# Side-chain changes in a nanobody against dephospho-CoA kinase

The surface this nanobody covered on dephospho-CoA kinase consisted mainly of two helical stretches and nearby loops, where hydrophobic side chains lay among charged ones. All structures and binding outcomes here came from computation, and none was measured at the bench.

Target sequence: MLHILCGKIASGKSTLSAKLAQQPMTIVISEDQWLAHLYADEMKTVSDYIFCSSKLRNAMEPHLIALLKAGLSVVLDFPANTIANREWMKSIIDITAADHRLHFIDVPDEVCLTRLRLRNQSGTHNFSATDEQFALITRYFVAPRKEEGFNIVLHN

Starting nanobody: EVQLLESGGGLVQPGGSLRLSCAASGRTDGINVMAWFRQAPGKERELVSEILNDGRTEYADSVKGRFTISRDNSKNTLYLQMNSLKPEDTAVYYCNAKFIGGGLIDDYWGQGTLVTVSS

Here is the predicted structure of the unmutated complex.
Amino acid sequence: MLHILCGKIASGKSTLSAKLAQQPMTIVISEDQWLAHLYADEMKTVSDYIFCSSKLRNAMEPHLIALLKAGLSVVLDFPANTIANREWMKSIIDITAADHRLHFIDVPDEVCLTRLRLRNQSGTHNFSATDEQFALITRYFVAPRKEEGFNIVLHN
Amino acid sequence: EVQLLESGGGLVQPGGSLRLSCAASGRTDGINVMAWFRQAPGKERELVSEILNDGRTEYADSVKGRFTISRDNSKNTLYLQMNSLKPEDTAVYYCNAKFIGGGLIDDYWGQGTLVTVSS
């Protein structure tokens, strides 16, 4: 089973990821943890993140395929907020013929913004997002659509 | 670091055409959005058109049907074809590039190129 998490900043993806990981034969693959282990000193800008993240996806693709074919369930804690993000994940599903769930955490922008403000106060500080940055990033969020061919699970 | 250099501005008569170019240099891999903005004297900077890395385009209502945005990825160059120009299109036109990821945005701006539409 491949679990994909789609939701705005501070929508609750980490909480759902931890809950799913409690299931038998289920592992989490966290982009943030892998990037921190591999590239912590190399990521100063958003451009650095994009470059490092692209390299990570290239390395992870054959690994994800092998894990799914071996019968493991994977919580893929990678960005899934754009069509391009989801197309990559769809290609892995298609290659493996694995069961999947696209978890759409559909939380109102105001709730996400309130949670983001609280998270920022708690000491999460690299690349901190302001209200203006939240609005701008949210402009480019693309909700999952039926035409994309995912089995969508709505969380509200 | 990304550097953006606009060219193609100038003086043109109403009804005329111009093609703006924006050459992107430096670390250009992974640019998510490229856009044209403009600022007329005494007005706020406004979005004219944008093109996403997936090919989607958007236009301000005031330029729809007259302006066409395009991108040549092999040359890292953004274009704006401006047809049927009007005096109200007079502005400094700015190239913009956005990197979006990790819950953050970085913006980069060119110096601007002046377009004057006048008889």

Residues are numbered sequentially along each chain, without an antibody numbering scheme. Initially, the binder's CDR3 reached both target stretches, Val46 to Ile50 and Leu136 to Tyr140, while CDR1 and CDR2 made salt bridges to target Asp48 and Arg139. Each trial altered the best design so far, called the template, and was compared with it.

## 1. G102T

Put simply, G102T was predicted to make the binder stick less tightly. Gly102 in CDR3 had only grazed target Tyr49, and the variant could not be placed reliably. Threonine may have crowded or stiffened this glycine-rich turn.

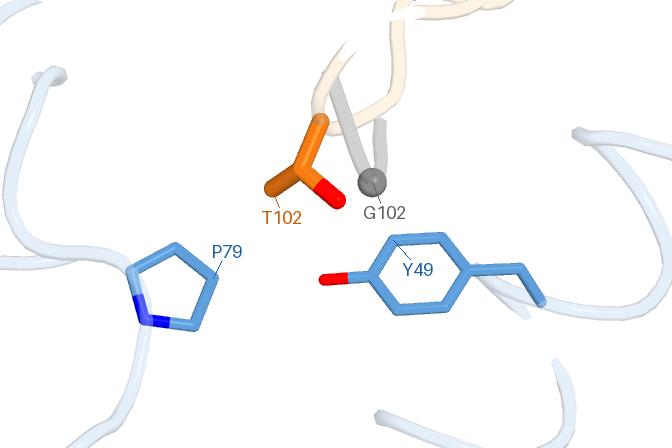
G102T near target Tyr49 and Pro79, with the old side chain gray, the new one orange and target residues blue. Dashes in these pictures mark polar contacts in a single prediction; the text goes by what most predictions agree on, which may be fewer bonds.

## 2. D106V

Predicted affinity following D106V turned out much lower. Asp106 in CDR3 had rested against target Val46 and hydrogen-bonded to its backbone. Valine's side chain cannot make that bond, a plausible cause, although the variant's position was uncertain.

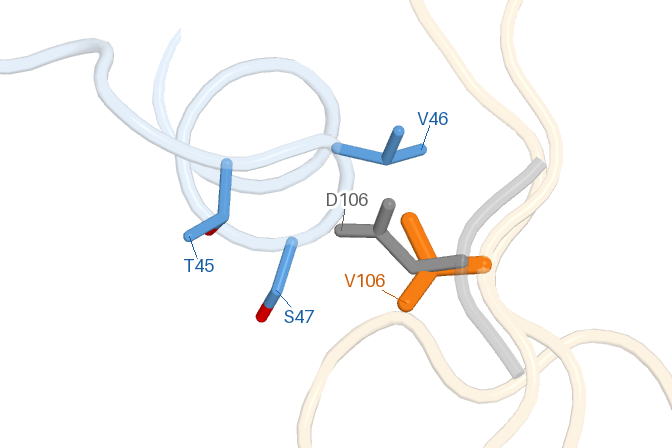
D106V, laid onto the earlier design's pose, beside target Thr45, Val46 and Ser47.

## 3. L104F

In modelled binding, the L104F variant was impaired. Leu104 in CDR3 had lain against target Ser128, in a loop. With no dependable placement for the variant, a poor fit of the rigid ring was only a guess.

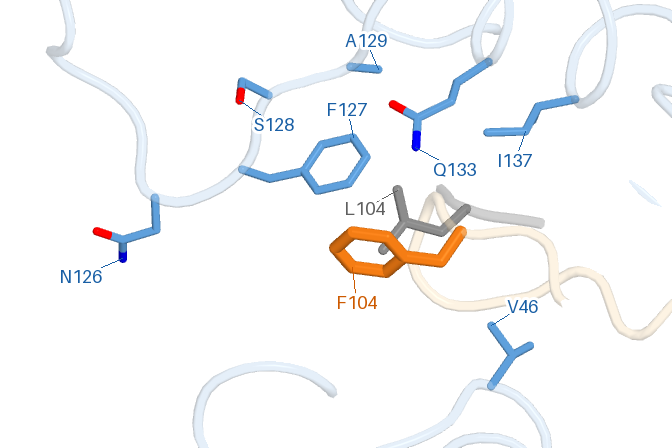
L104F with target Val46, Phe127, Ser128 and their neighbours.

## 4. L104Y

Following L104Y, the binder was expected to hold the target less tightly. Again no trustworthy arrangement replaced leucine's contact with target Ser128, so adding a hydroxyl to the ring apparently did not help.

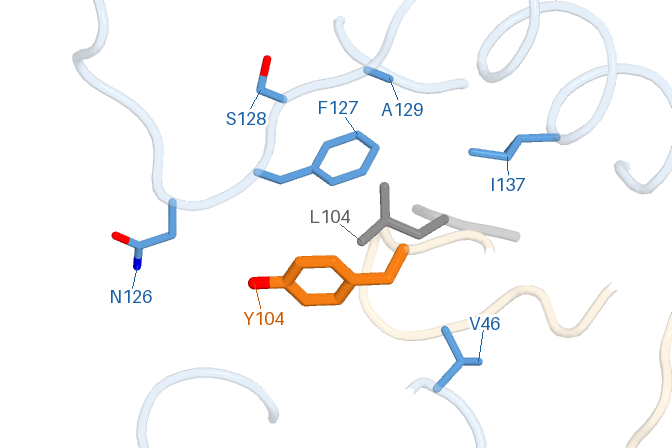
L104Y with target Val46, Ser128 and nearby Ile137.

## 5. L104R

L104R outperformed the template in predicted binding. Where leucine had met target Ser128, arginine lay against target Val46. Its long, flexible chain may have reached a surface that the rings could not use as well. This variant became the template.

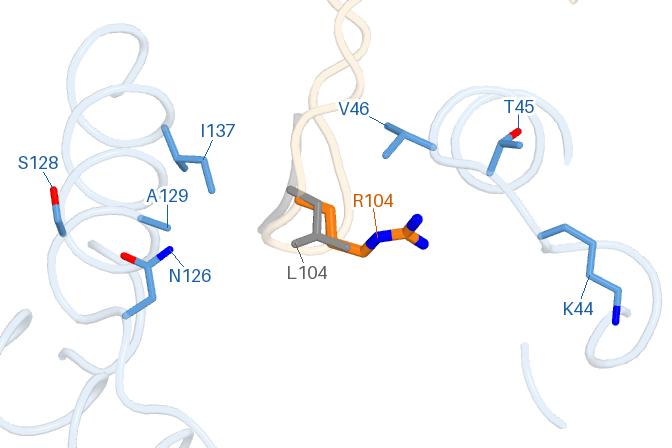
L104R among target residues including Lys44, Val46 and Ser128.

## 6. F99R

F99R was predicted to make the binder stick far less tightly. Phe99 in CDR3 had covered target Val46, Ser47 and Ile50, and the variant found no convincing pose. A charge was probably unwelcome on this largely hydrophobic patch.

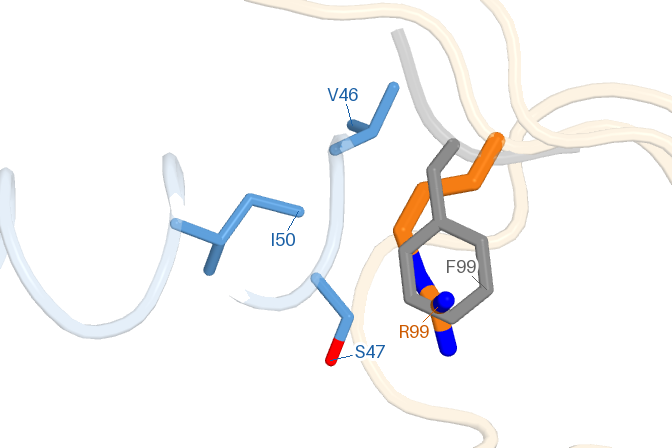
F99R facing target Val46, Ser47 and Ile50.

## 7. E58N+I105V

Computed affinity following E58N+I105V was essentially unchanged. Position 58 in CDR2 brushed target Arg139 before and after, and the smaller Val105 in CDR3 kept isoleucine's contacts with target Leu136 and Ile137. Around target Tyr140, the binder gained hydrogen bonds from Asn32 and Asn53 but lost Glu50's bond and Lys98's packing, perhaps an even trade. The template stayed.

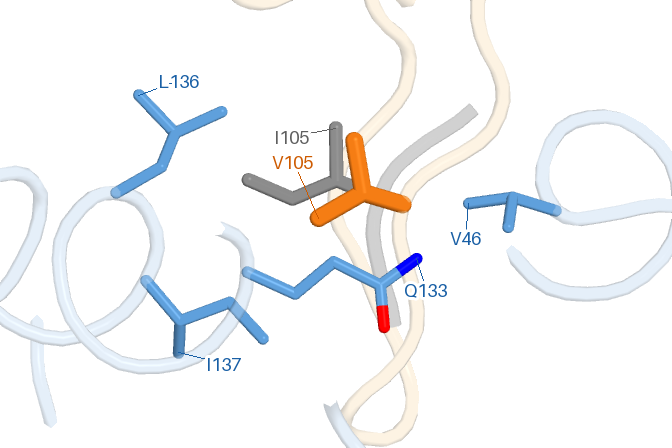
I105V with target Val46, Gln133, Leu136 and Ile137.

## 8. E58N

With E58N alone, modelled binding was about the same. Asn58 gave up glutamate's faint touch on target Arg139, which evidently had contributed little. The change was not kept here.

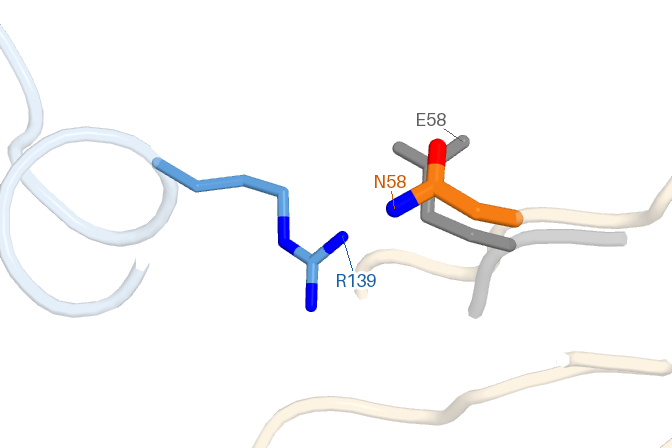
E58N near target Arg139.

## 9. E58N+D107E

Following E58N+D107E, the binder was expected to bind more tightly. Asn58 again made no lasting contact. In CDR3, Asp107 had made none either, whereas the longer Glu107 just reached target Leu136. Since E58N alone was neutral, D107E was the likelier cause, though so light a touch hardly explained the gain. Both changes entered the template.

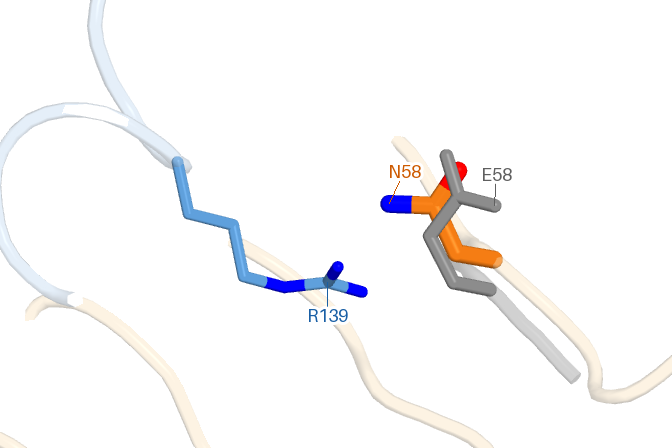
E58N, from E58N+D107E, near target Arg139.

## 10. F99K+R104Y

F99K+R104Y fell far below the template in predicted binding. Lys99 kept target Val46 and hydrogen-bonded to Ser47, but lost Ile50. Tyr104 exchanged arginine's backbone hydrogen bond to target Lys44 for one to Met43, and left Phe127 for contacts around Tyr49. The binder's Arg27 also lost its salt bridge to target Asp48, and Glu50 its bond to target Tyr140. Both changes resembled earlier setbacks, but their shares could not be separated.

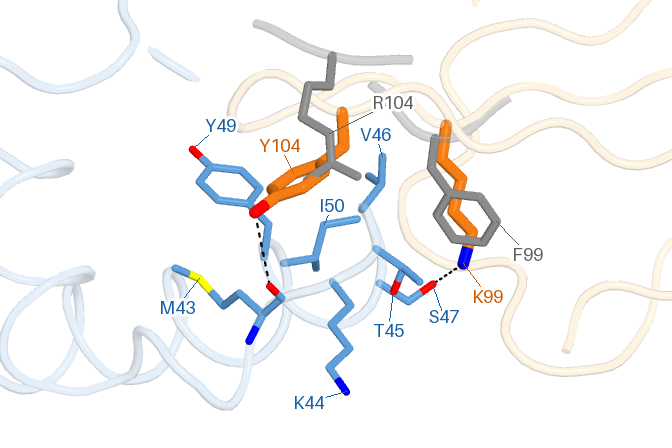
R104Y and F99K along target Met43 to Ser47, Tyr49 and Ile50.

## 11. F99L+G103D

Put simply, F99L+G103D was predicted to make the binder stick more tightly. Leu99 preserved phenylalanine's contacts with target Val46, Ser47 and Ile50, so that patch seemed not to require a ring. In CDR3, Gly103 had skimmed target Ile137, whereas Asp103 settled against target Ile9 and Phe127.

The binder's Arg104 also gained a salt bridge to target Asp32 and contact with Tyr49, while its framework Glu1 met target Thr45. This broader footprint may explain the gain, but neither change was tested alone. Both were carried forward.

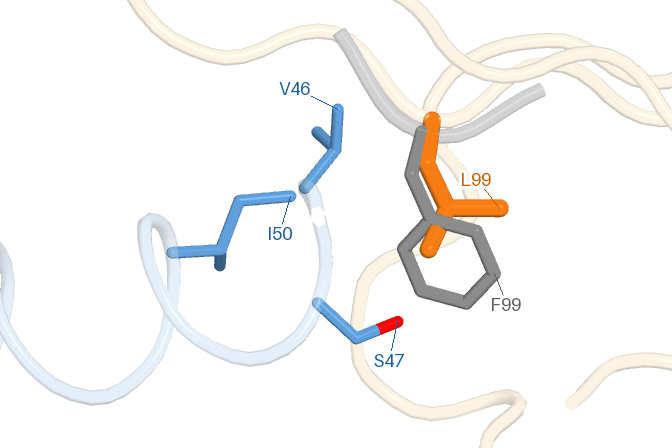
F99L against target Val46, Ser47 and Ile50.

## 12. K98R

Predicted affinity following K98R turned out lower. Lys98 in CDR3 had lain against target Tyr140. Arginine hydrogen-bonded to that tyrosine instead, but brought its positive charge near target Arg139, and the binder's Arg104 slipped off target Val46. Repulsion and lost packing may have outweighed the new bond.

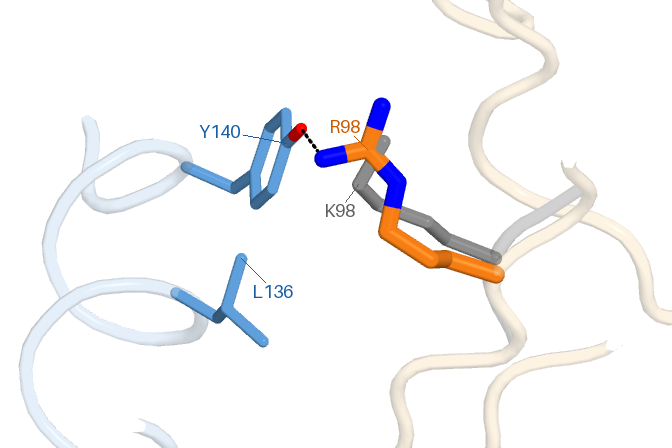
K98R beside target Leu136 and Tyr140.

## 13. K98I+G101A

In modelled binding, K98I+G101A was severely impaired. Ile98 met target Leu136 instead of Tyr140, while Ala101 in CDR3 turned glycine's glancing contacts with target Tyr49 and Ile50 into real packing. However, the binder's Glu50 lost its bond to target Tyr140, and Glu1 left target Thr45. Added hydrophobic contact apparently did not compensate, and either change could have been responsible.

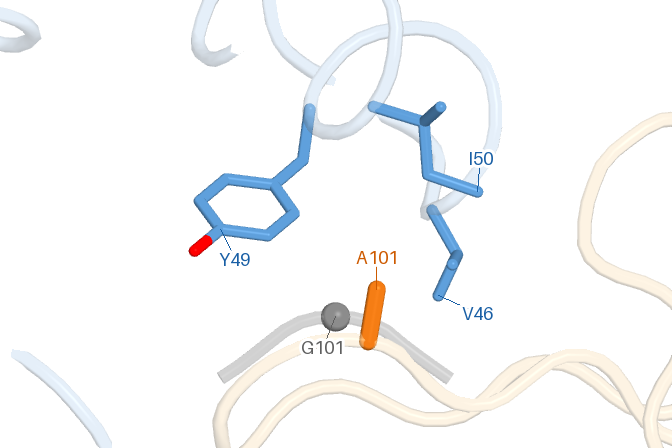
G101A next to target Val46, Tyr49 and Ile50.

## 14. E50L

Following E50L, the binder was expected to bind far less tightly. Glu50 in CDR2 had made a salt bridge to target Arg139 and a hydrogen bond to Tyr140. Leucine could make neither and only grazed the arginine. The binder's Val33 also left that tyrosine. New hydrogen bonds from binder Asn32 and Arg56 seemed poor substitutes for the charge pair.

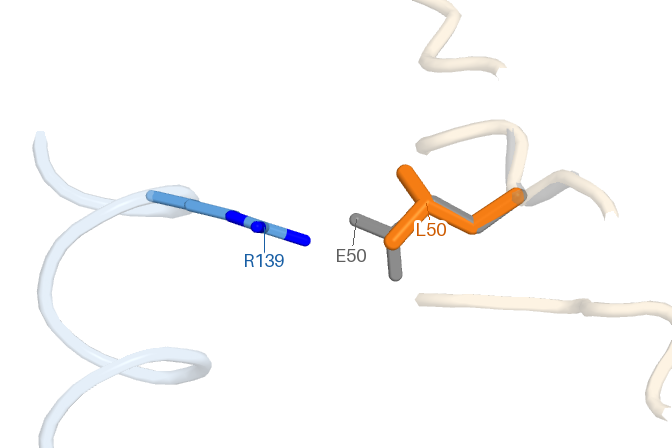
E50L near target Arg139, with the old binder laid onto the new pose.

## 15. V33I+E107T

V33I+E107T greatly underperformed the template in predicted binding. Val33 in CDR1 had sat against target Tyr140, but the larger isoleucine merely brushed Leu136. Thr107 lost glutamate's light touch on that same leucine. The binder's Glu50 and Lys98 also lost their hold on target Tyr140, with Asn32 and Asn53 bonding there instead. A similar exchange was harmless in trial 7, so it could not explain the drop alone, and neither change was isolated.

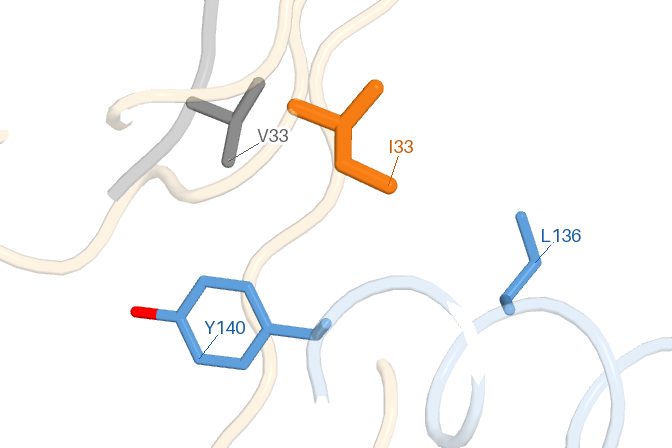
V33I with target Leu136 and Tyr140.

## 16. R104H+I105V

R104H+I105V was predicted to loosen the binder's grip. His104 lost arginine's salt bridge to target Asp32 and its packing against Val46, Tyr49 and Phe127, leaving only faint contacts. Val105 retained target Gln133, Leu136 and Ile137. Because I105V had been tolerated in trial 7, the shorter, mostly neutral histidine was the likelier culprit.

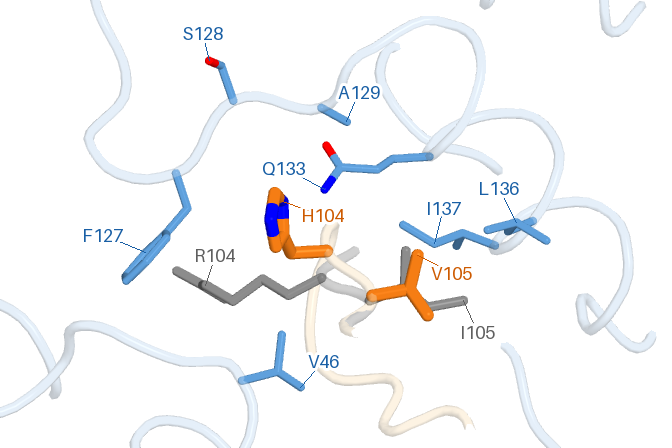
R104H and I105V among target residues including Val46, Phe127, Leu136 and Ile137.

## 17. D106L

Computed affinity following D106L came out lower. Leucine still lay against target Val46 but lacked aspartate's hydrogen bond to its backbone. The binder's Leu99 also left that valine, and Glu1 left target Thr45. Together with D106V, this suggested that packing could not replace the polar anchor.

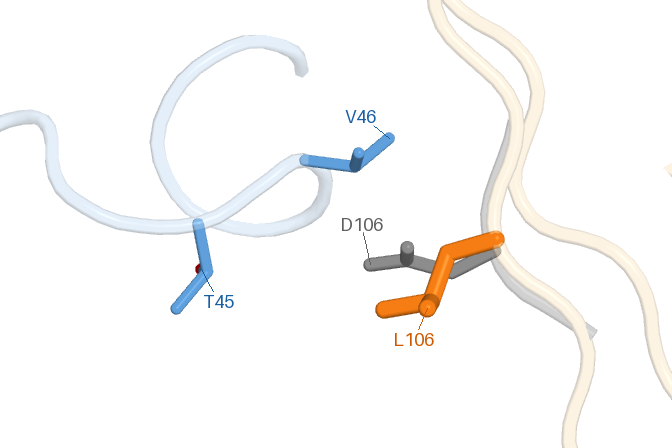
D106L beside target Thr45 and Val46.

## What this target wants from a binder

The best design came from trial 11 and carried E58N+F99L+G103D+L104R+D107E. Its predicted binding was far better than the starting nanobody's, although its modelled interface was only moderately certain.

Final nanobody: EVQLLESGGGLVQPGGSLRLSCAASGRTDGINVMAWFRQAPGKERELVSEILNDGRTNYADSVKGRFTISRDNSKNTLYLQMNSLKPEDTAVYYCNAKLIGGDRIDEYWGQGTLVTVSS

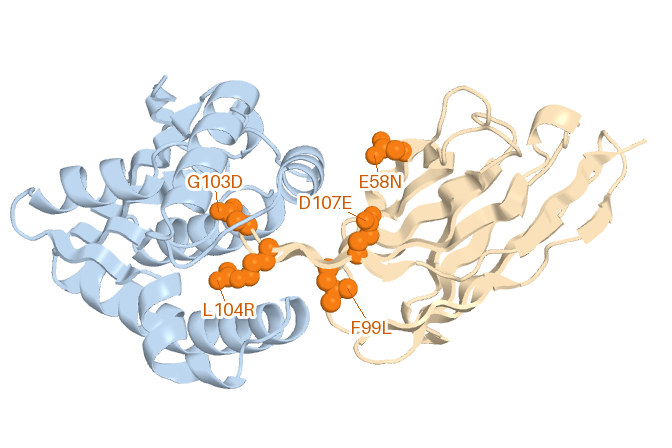
The whole final complex, with the target pale blue, the binder pale orange and side chains that differ from the start as orange spheres.

On one side, the predictions favored surrounding target Tyr140 with the binder's Val33, Leu52, Lys98 and Ile100, while the acidic Glu50 paired with target Arg139. Isoleucine or valine at binder position 105 suited target Leu136 and Ile137.

On the other side, they favored a hydrophobic residue at binder position 99 over target Val46 and Ile50, Asp106 bonded to the target backbone, and a long, positive Arg104 reaching target Asp32. The binder's Arg27 paired with target Asp48 but was never varied. Asp103 and Glu107 belonged to improved designs, though only in combinations.

The predictions disfavored positive charge at binder position 99, rings at 104, threonine at 102, arginine at 98, and hydrophobic replacements for Glu50 or Asp106. New contacts generally failed to pay when they came at the cost of these polar anchors.